Side-chain substitutions in a minibinder against a Telluribacter Hpt domain-containing protein

The starting design is an 80-residue minibinder that lays helices 1 and 3 across a mostly helical face of its target, an Hpt domain-containing protein from Telluribacter.

Target sequence, possibly one domain of the protein: MVPIQFPDALDNTILQELYADDVNYATLMFELFLSEIVPQVYELKQVAEQQNWPLFRQISHKIKPTFGMVGITQMEHWFDKLEAAQDLQSATEIIDVVHTKLAQVLPVIHSAHTHLKSLQDEN

Starting binder: SNRTLAEILQALVEEPTVENLKAVARYAVENPDRALAIARFLPFLYFLYPELFDDLDVDEVQKLDKEQLIRRLREFIRSS

Folding the sequences together gives this model.
Amino acid sequence: MVPIQFPDALDNTILQELYADDVNYATLMFELFLSEIVPQVYELKQVAEQQNWPLFRQISHKIKPTFGMVGITQMEHWFDKLEAAQDLQSATEIIDVVHTKLAQVLPVIHSAHTHLKSLQDEN
Amino acid sequence: SNRTLAEILQALVEEPTVENLKAVARYAVENPDRALAIARFLPFLYFLYPELFDDLDVDEVQKLDKEQLIRRLREFIRSS
Repeated sequence: MVPIQFPDALDNTILQELYADDVNYATLMFELFLSEIVPQVYELKQVAEQQNWPLFRQISHKIKPTFGMVGITQMEHWFDKLEAAQDLQSATEIIDVVHTKLAQVLPVIHSAHTHLKSLQDEN
Repeated sequence: SNRTLAEILQALVEEPTVENLKAVARYAVENPDRALAIARFLPFLYFLYPELFDDLDVDEVQKLDKEQLIRRLREFIRSS
């Protein structure tokens, strides 16, 4: 089987290690990331505004390792900073950076997901 | 059984049970060349279905080498 080709902007080393040529597995993982993880990243700002810092750190900690599944492990750096945030101003500044970076990469992740679905439809 | 990893994961997503999570662990034990890669996925499953992981510490699992990982997954498969 031919290895899956992922966009250059994603970490192809991690993605090849995770998925190899398993199109169905990769498609499921990209779909779950888009449907389950992305909304949680966008909701972090409301959690920070509630100033529930134990919950904020718990959610940030749980999301952090999921970025490798779509090859954007650089986001883990920013989630380390979110876990360390102690006040609303610093948390909001970091969240705004995270939202900007996620918005920049989401079209690439959607493109990869669309490509994976086309590979599934070919058998 | 000869189910693919994707089929096993789809079944877990459709019915999140400890037995379906154990099926993922069995796949890793039976396919040791993929075990480390599958272990990197476990925190994602923990995020989705934390209630299934009472007997499996995903943070500990991430630190294990392949032989340790397979031994730990066999213990998990056998747990009640």

On binder helix 1, Leu5, Ala6, Leu9 and Val13 cover the target's Asn24, Tyr25, Leu28 and Leu32. On helix 3, Ala37 and Arg40 lie against target Leu18, while Phe41, Phe44 and Phe47 span a largely nonpolar stretch from target Met29 and Met69 to Ile37 and Ile63. All structures and binding outcomes here are computed, with no measurements behind them. Each step alters the current lead, meaning the best binder so far, and is compared with it.

Step 1 applies Arg40→Met, and predicted binding is roughly maintained. Methionine keeps arginine's contact with target Leu18 and also reaches Ile14, suggesting that a nonpolar chain can do this job without a charge. The starting design remains the current lead.

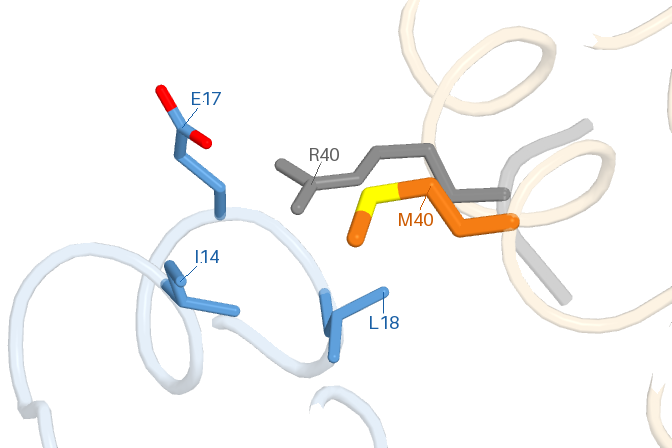
Arg40→Met near target Ile14, Glu17 and Leu18, with the old side chain gray, the new one orange and target residues blue. In every panel, a dashed line is a polar contact in that particular model; only those that persist from model to model count as bonds in the text.

Following Arg40→Phe + Phe44→Ala in step 2, the binder is expected to bind about as strongly as before. Position 44 gives up target Leu32, Phe33, Ile37 and Thr66 and touches only Met69. Meanwhile, binder Phe40 meets target Leu18 and Gly68, and binder Phe41 gains Leu18, Tyr19 and Tyr25. That new packing may offset the loss, but neither substitution is kept.

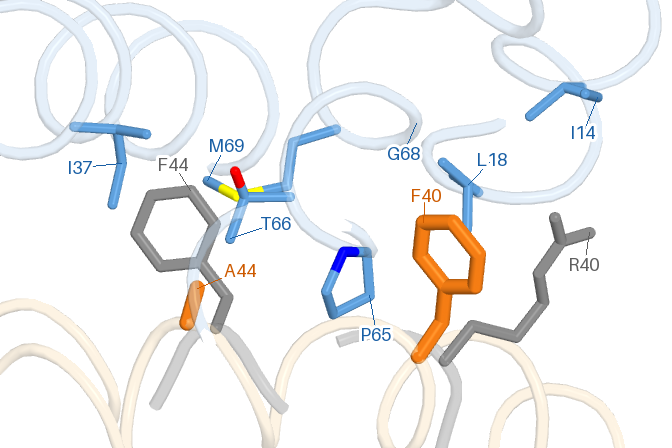
Arg40→Phe + Phe44→Ala among target Leu18, Ile37, Thr66, Gly68 and Met69.

Once Phe44→His is introduced in step 3, the modelled interaction weakens sharply. Histidine still reaches target Leu32, Ile37 and Thr66 but loses Phe33. Its smaller, polar ring probably pays a price for leaving water to enter this greasy site. Phe44 stays.

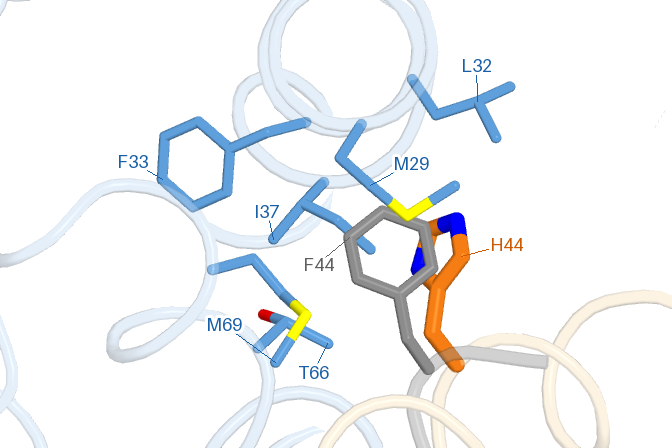
Phe44→His beside target Leu32, Phe33, Ile37 and Thr66.

The interface after Phe47→Ala, step 4, is predicted to be more stable. Alanine retains target Lys62 and Ile63 while dropping the ring's packing against Ile37 and Gln40. Elsewhere, binder Phe41 trades target Met29 for Tyr25, and binder Ala37 leaves Leu18. The large ring may have kept helix 3 from settling comfortably. This variant becomes the current lead.

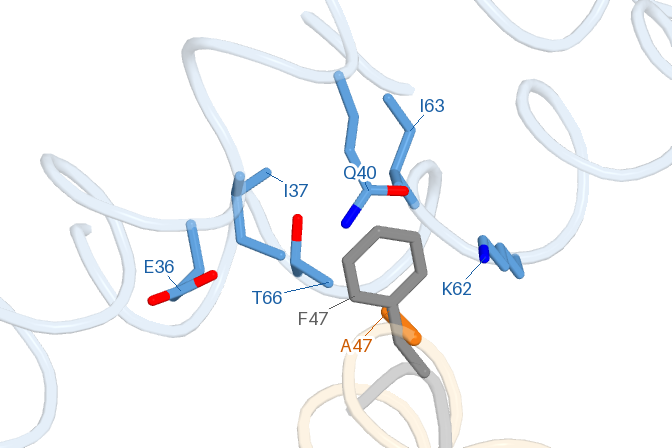
Phe47→Ala with target Ile37, Gln40, Lys62 and Ile63.

With Ala47→Tyr introduced in step 5, predicted affinity falls. Tyrosine hydrogen-bonds to target Gln40 and keeps Lys62, but loses Ile63. Some packing returns elsewhere, yet binder Arg40 loses both Leu18 and a salt bridge to target Glu17. As with phenylalanine, a ring here seems to cost more than it contributes, so Ala47 stays.

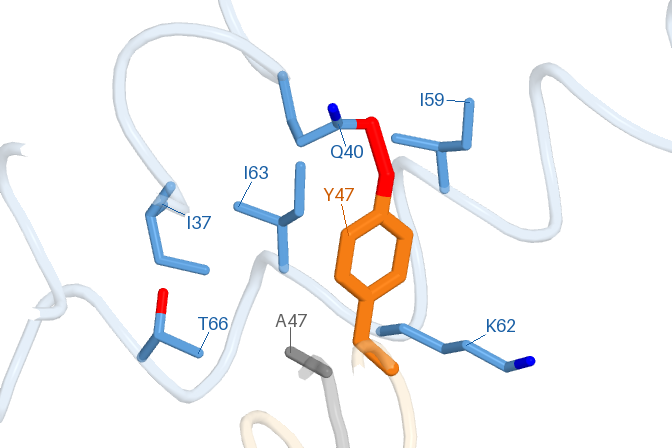
Ala47→Tyr next to target Gln40, Lys62 and Ile63.

With Leu9→Lys + Phe41→Tyr applied in step 6, predicted binding is greatly reduced. In the current lead, Leu9 rests on target Tyr25 and Leu28, and Phe41 on Tyr25 and Met69. The variant cannot be placed reliably, so its contacts are unknown. Burying a charge or an extra hydroxyl could be responsible, and the pair is dropped.

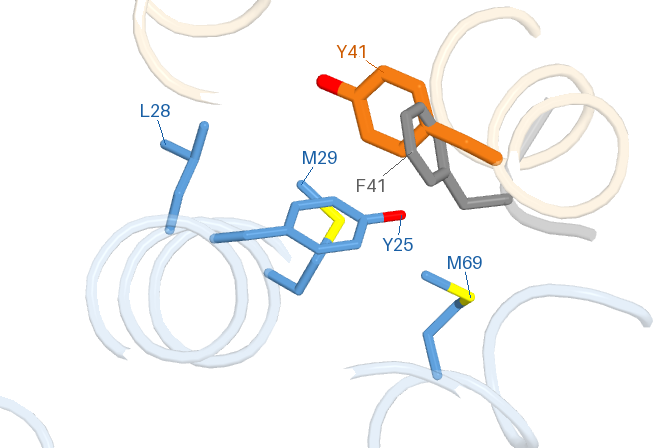
Phe41→Tyr near target Tyr25, Leu28, Met29 and Met69.

Following Leu5→Trp in step 7, the binder is predicted to bind more strongly. Both residues lie against target Tyr25, but the indole offers a broader aromatic surface, which may explain the gain. Binder Phe41 also regains target Met29, while binder Arg34 loses its salt bridge to Asp22 and binder Arg40 leaves Leu18. Trp5 joins Ala47 in the current lead.

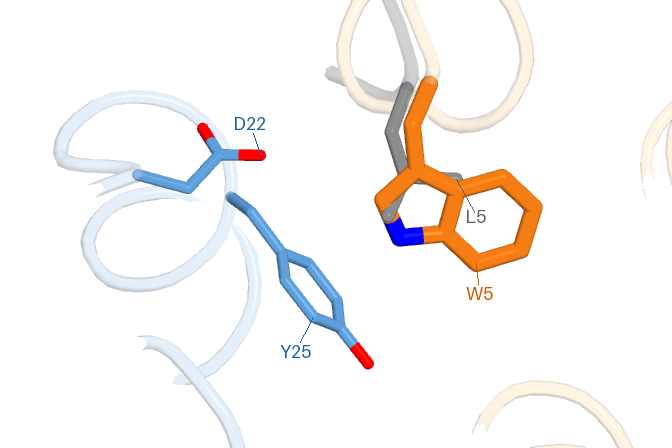
Leu5→Trp beside target Asp22 and Tyr25.

Once Trp5→Leu + Tyr46→Asp is introduced in step 8, the computed interaction weakens. Leucine still touches target Tyr25, and Asp46 replaces tyrosine's packing against target Lys62 with a salt bridge. Binder Ala47 loses target Ile63 and a backbone hydrogen bond to Gln40. Undoing the previous step could account for the decline, leaving the effect of Asp46 uncertain. Neither is kept.

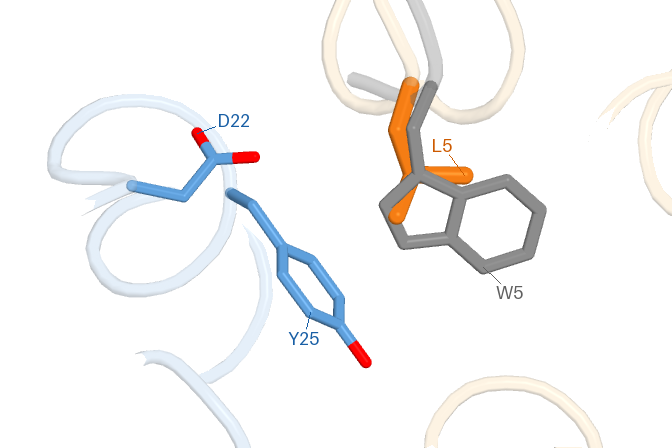
Trp5→Leu with target Asp22 and Tyr25.

The modelled interface after Trp5→Ile, step 9, is less stable. Isoleucine also meets target Tyr25, but binder Phe41 loses target Met29. Both aliphatic residues tried here trail tryptophan, supporting the idea that Tyr25 suits a broad, flat partner. Trp5 stays.

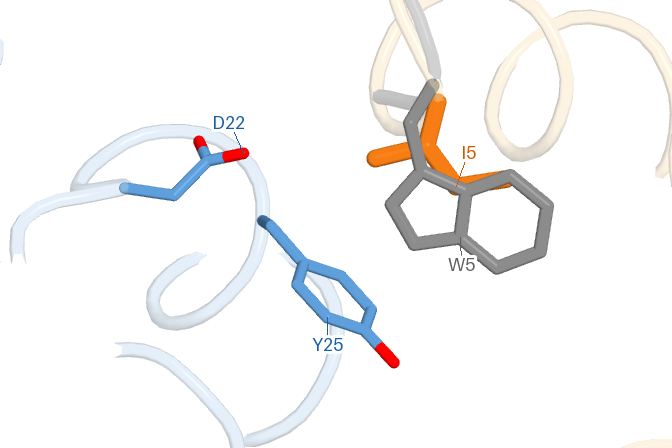
Trp5→Ile near target Asp22 and Tyr25.

With Phe44→Leu introduced in step 10, predicted affinity drops steeply. Leucine keeps target Met29, Leu32, Thr66 and Met69 and exchanges Phe33 for Ile37. Being nonpolar is apparently not enough: phenylalanine probably fills the site better and reaches the aromatic Phe33, which histidine also misses. Leucine is not retained.

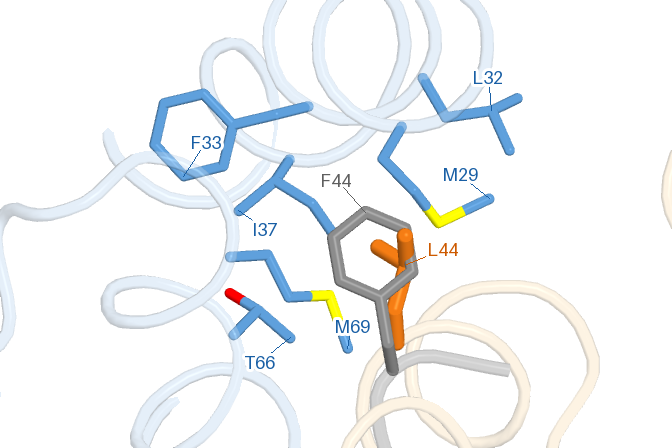
Phe44→Leu among target Met29, Leu32, Phe33, Ile37, Thr66 and Met69.

With Arg40→Ala applied in step 11, binding is expected to be reduced. Neither residue makes a persistent target contact in this background, so the contacts do not explain the result. Arg40 stays.

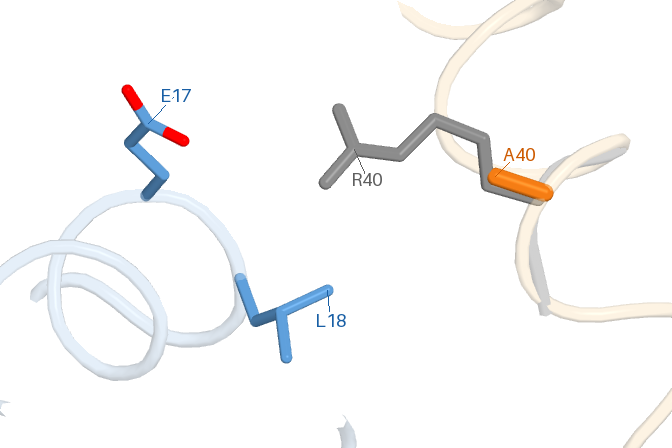
Arg40→Ala near target Glu17 and Leu18.

Following Leu9→Ile + Phe41→Ala in step 12, the binder is predicted to bind much more strongly. Position 9 shifts from target Tyr25 to Leu28. Where Phe41 presses against target Tyr25, Met29 and Met69, alanine only grazes Tyr25 and Met69. Binder Gln10, Arg40 and Asp59 now reach target Leu28, Leu18 and His61, respectively. Less bulk may let the whole binder seat better, though neither substitution can be credited alone. Both enter the current lead.

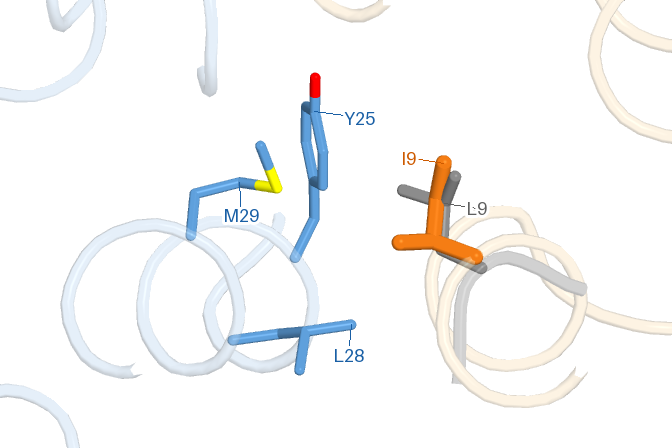
Leu9→Ile beside target Tyr25, Leu28 and Met29.

Once Ile9→Asp + Leu48→Phe is introduced in step 13, the predicted interaction weakens severely. Beforehand, Ile9 covers target Leu28, and Leu48 fits against target Leu32, Glu36 and Ile37. No trustworthy arrangement emerges for the variant. A carboxylate facing leucine and crowding at position 48 are both plausible causes, and the pair is discarded.

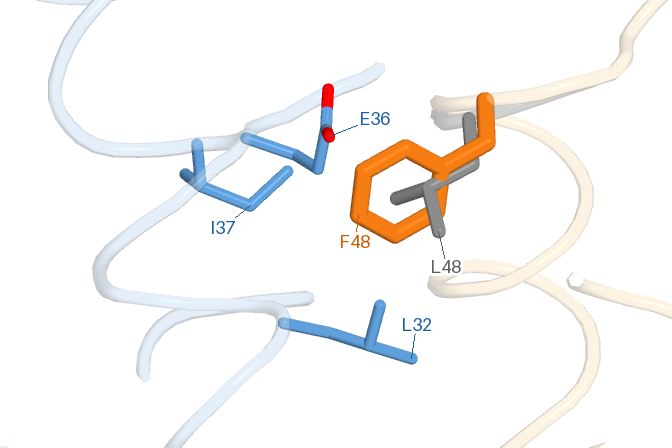
Leu48→Phe with target Leu32, Glu36 and Ile37.

The interface after Ala37→Arg, step 14, is computed to be about as stable as before. Alanine only brushes target Glu17 and Leu18. Arginine rests against Leu18 without forming a salt bridge to Glu17, and binder Asp59 loses its packing with target His61. These changes may cancel, and Ala37 stays.

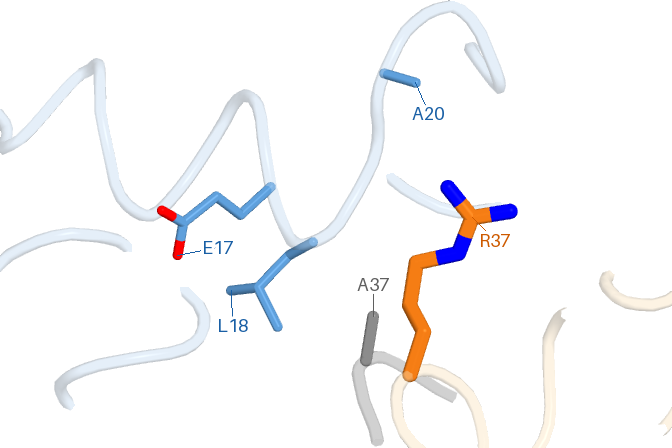
Ala37→Arg near target Glu17, Leu18 and Ala20.

With Ala6→Ser introduced in step 15, predicted affinity holds roughly steady. Both small residues sit against target Asn24 and Tyr25, and the hydroxyl finds no new hydrogen bond to the target. The current lead is unchanged.

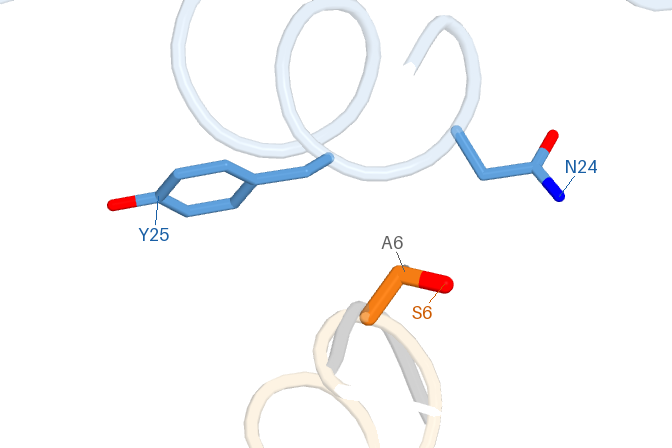
Ala6→Ser beside target Asn24 and Tyr25.

With Ala41→Asp + Phe44→Val applied in step 16, modelled binding is much reduced. Asp41 hydrogen-bonds to target Tyr25, which binder Ile9 now also touches, but Val44 loses target Leu32, Phe33 and Ile37. Binder Ala47 loses Ile63 and its backbone hydrogen bond to Lys62. An underfilled site at 44 would fit the leucine result, although the new charge may also hurt. Neither is kept.

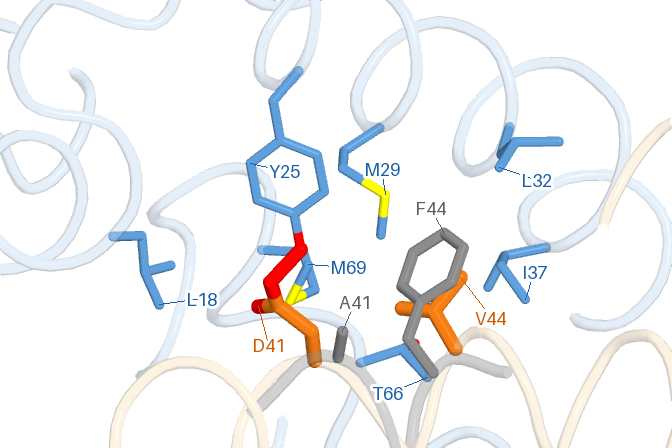
Ala41→Asp + Phe44→Val among target Tyr25, Met29, Leu32, Ile37, Thr66 and Met69.

Following Ala6→Val + Ile9→Trp in step 17, the binder is expected to bind far more weakly. Val6 keeps target Asn24 and Tyr25, and Trp9 spreads over Tyr25, Leu28 and Met29. Farther away, binder Leu48 loses target Leu32 and Ile37, and binder Asp59 loses its packing with His61. The added bulk on helix 1 may lever those regions apart, and the pair is dropped.

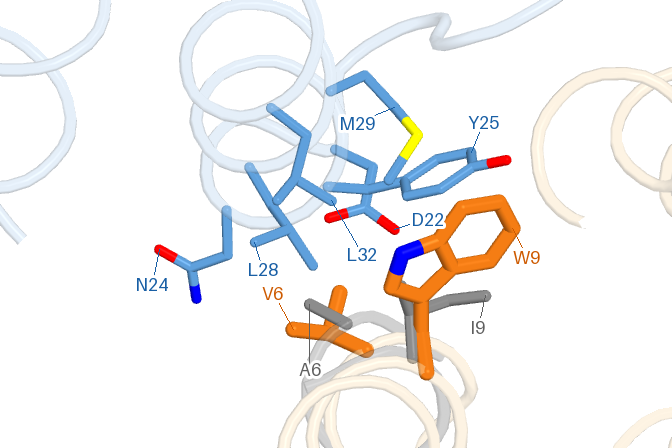
Ala6→Val + Ile9→Trp with target Asn24, Tyr25, Leu28 and Met29.

The best design overall comes from step 12. It carries Leu5→Trp + Leu9→Ile + Phe41→Ala + Phe47→Ala, has a confidently modelled interface, and is predicted to bind far better than the start.

Final binder: SNRTWAEIIQALVEEPTVENLKAVARYAVENPDRALAIARALPFLYALYPELFDDLDVDEVQKLDKEQLIRRLREFIRSS

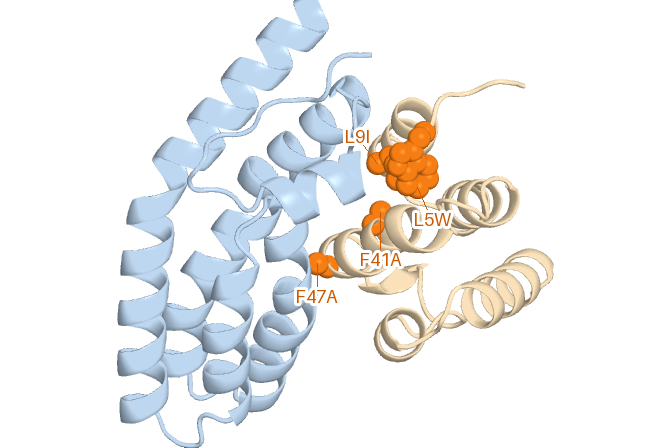
The final complex, with the target pale blue, the binder pale orange and side chains that differ from the start as orange spheres.

The predictions favor a binder built around Phe44, filling the site lined by target Met29, Leu32, Phe33, Ile37, Thr66 and Met69. Histidine or leucine there is very costly, and the only tolerated replacement is alanine paired with Phe40 in the starting background. Around that anchor they favor alanine at 47, whose backbone hydrogen-bonds to target Gln40 and Lys62, and a small residue at 41 together with Ile9 against target Leu28. Position 5 does best with a broad aromatic on target Tyr25. Position 6 accepts alanine or serine, and 40 appears to prefer a long side chain, charged or not.

Binder Val13, Pro43, Tyr46 and Leu48 supply the surrounding packing and Asp59 hydrogen-bonds to target His61, though none is varied alone. The predictions argue against rings at 47 and, on the evidence of paired substitutions only, against a charge at 9 or 41 and extra bulk at 6 and 9. On this surface, a large side chain seems to help only where the rest of the binder can still sit close.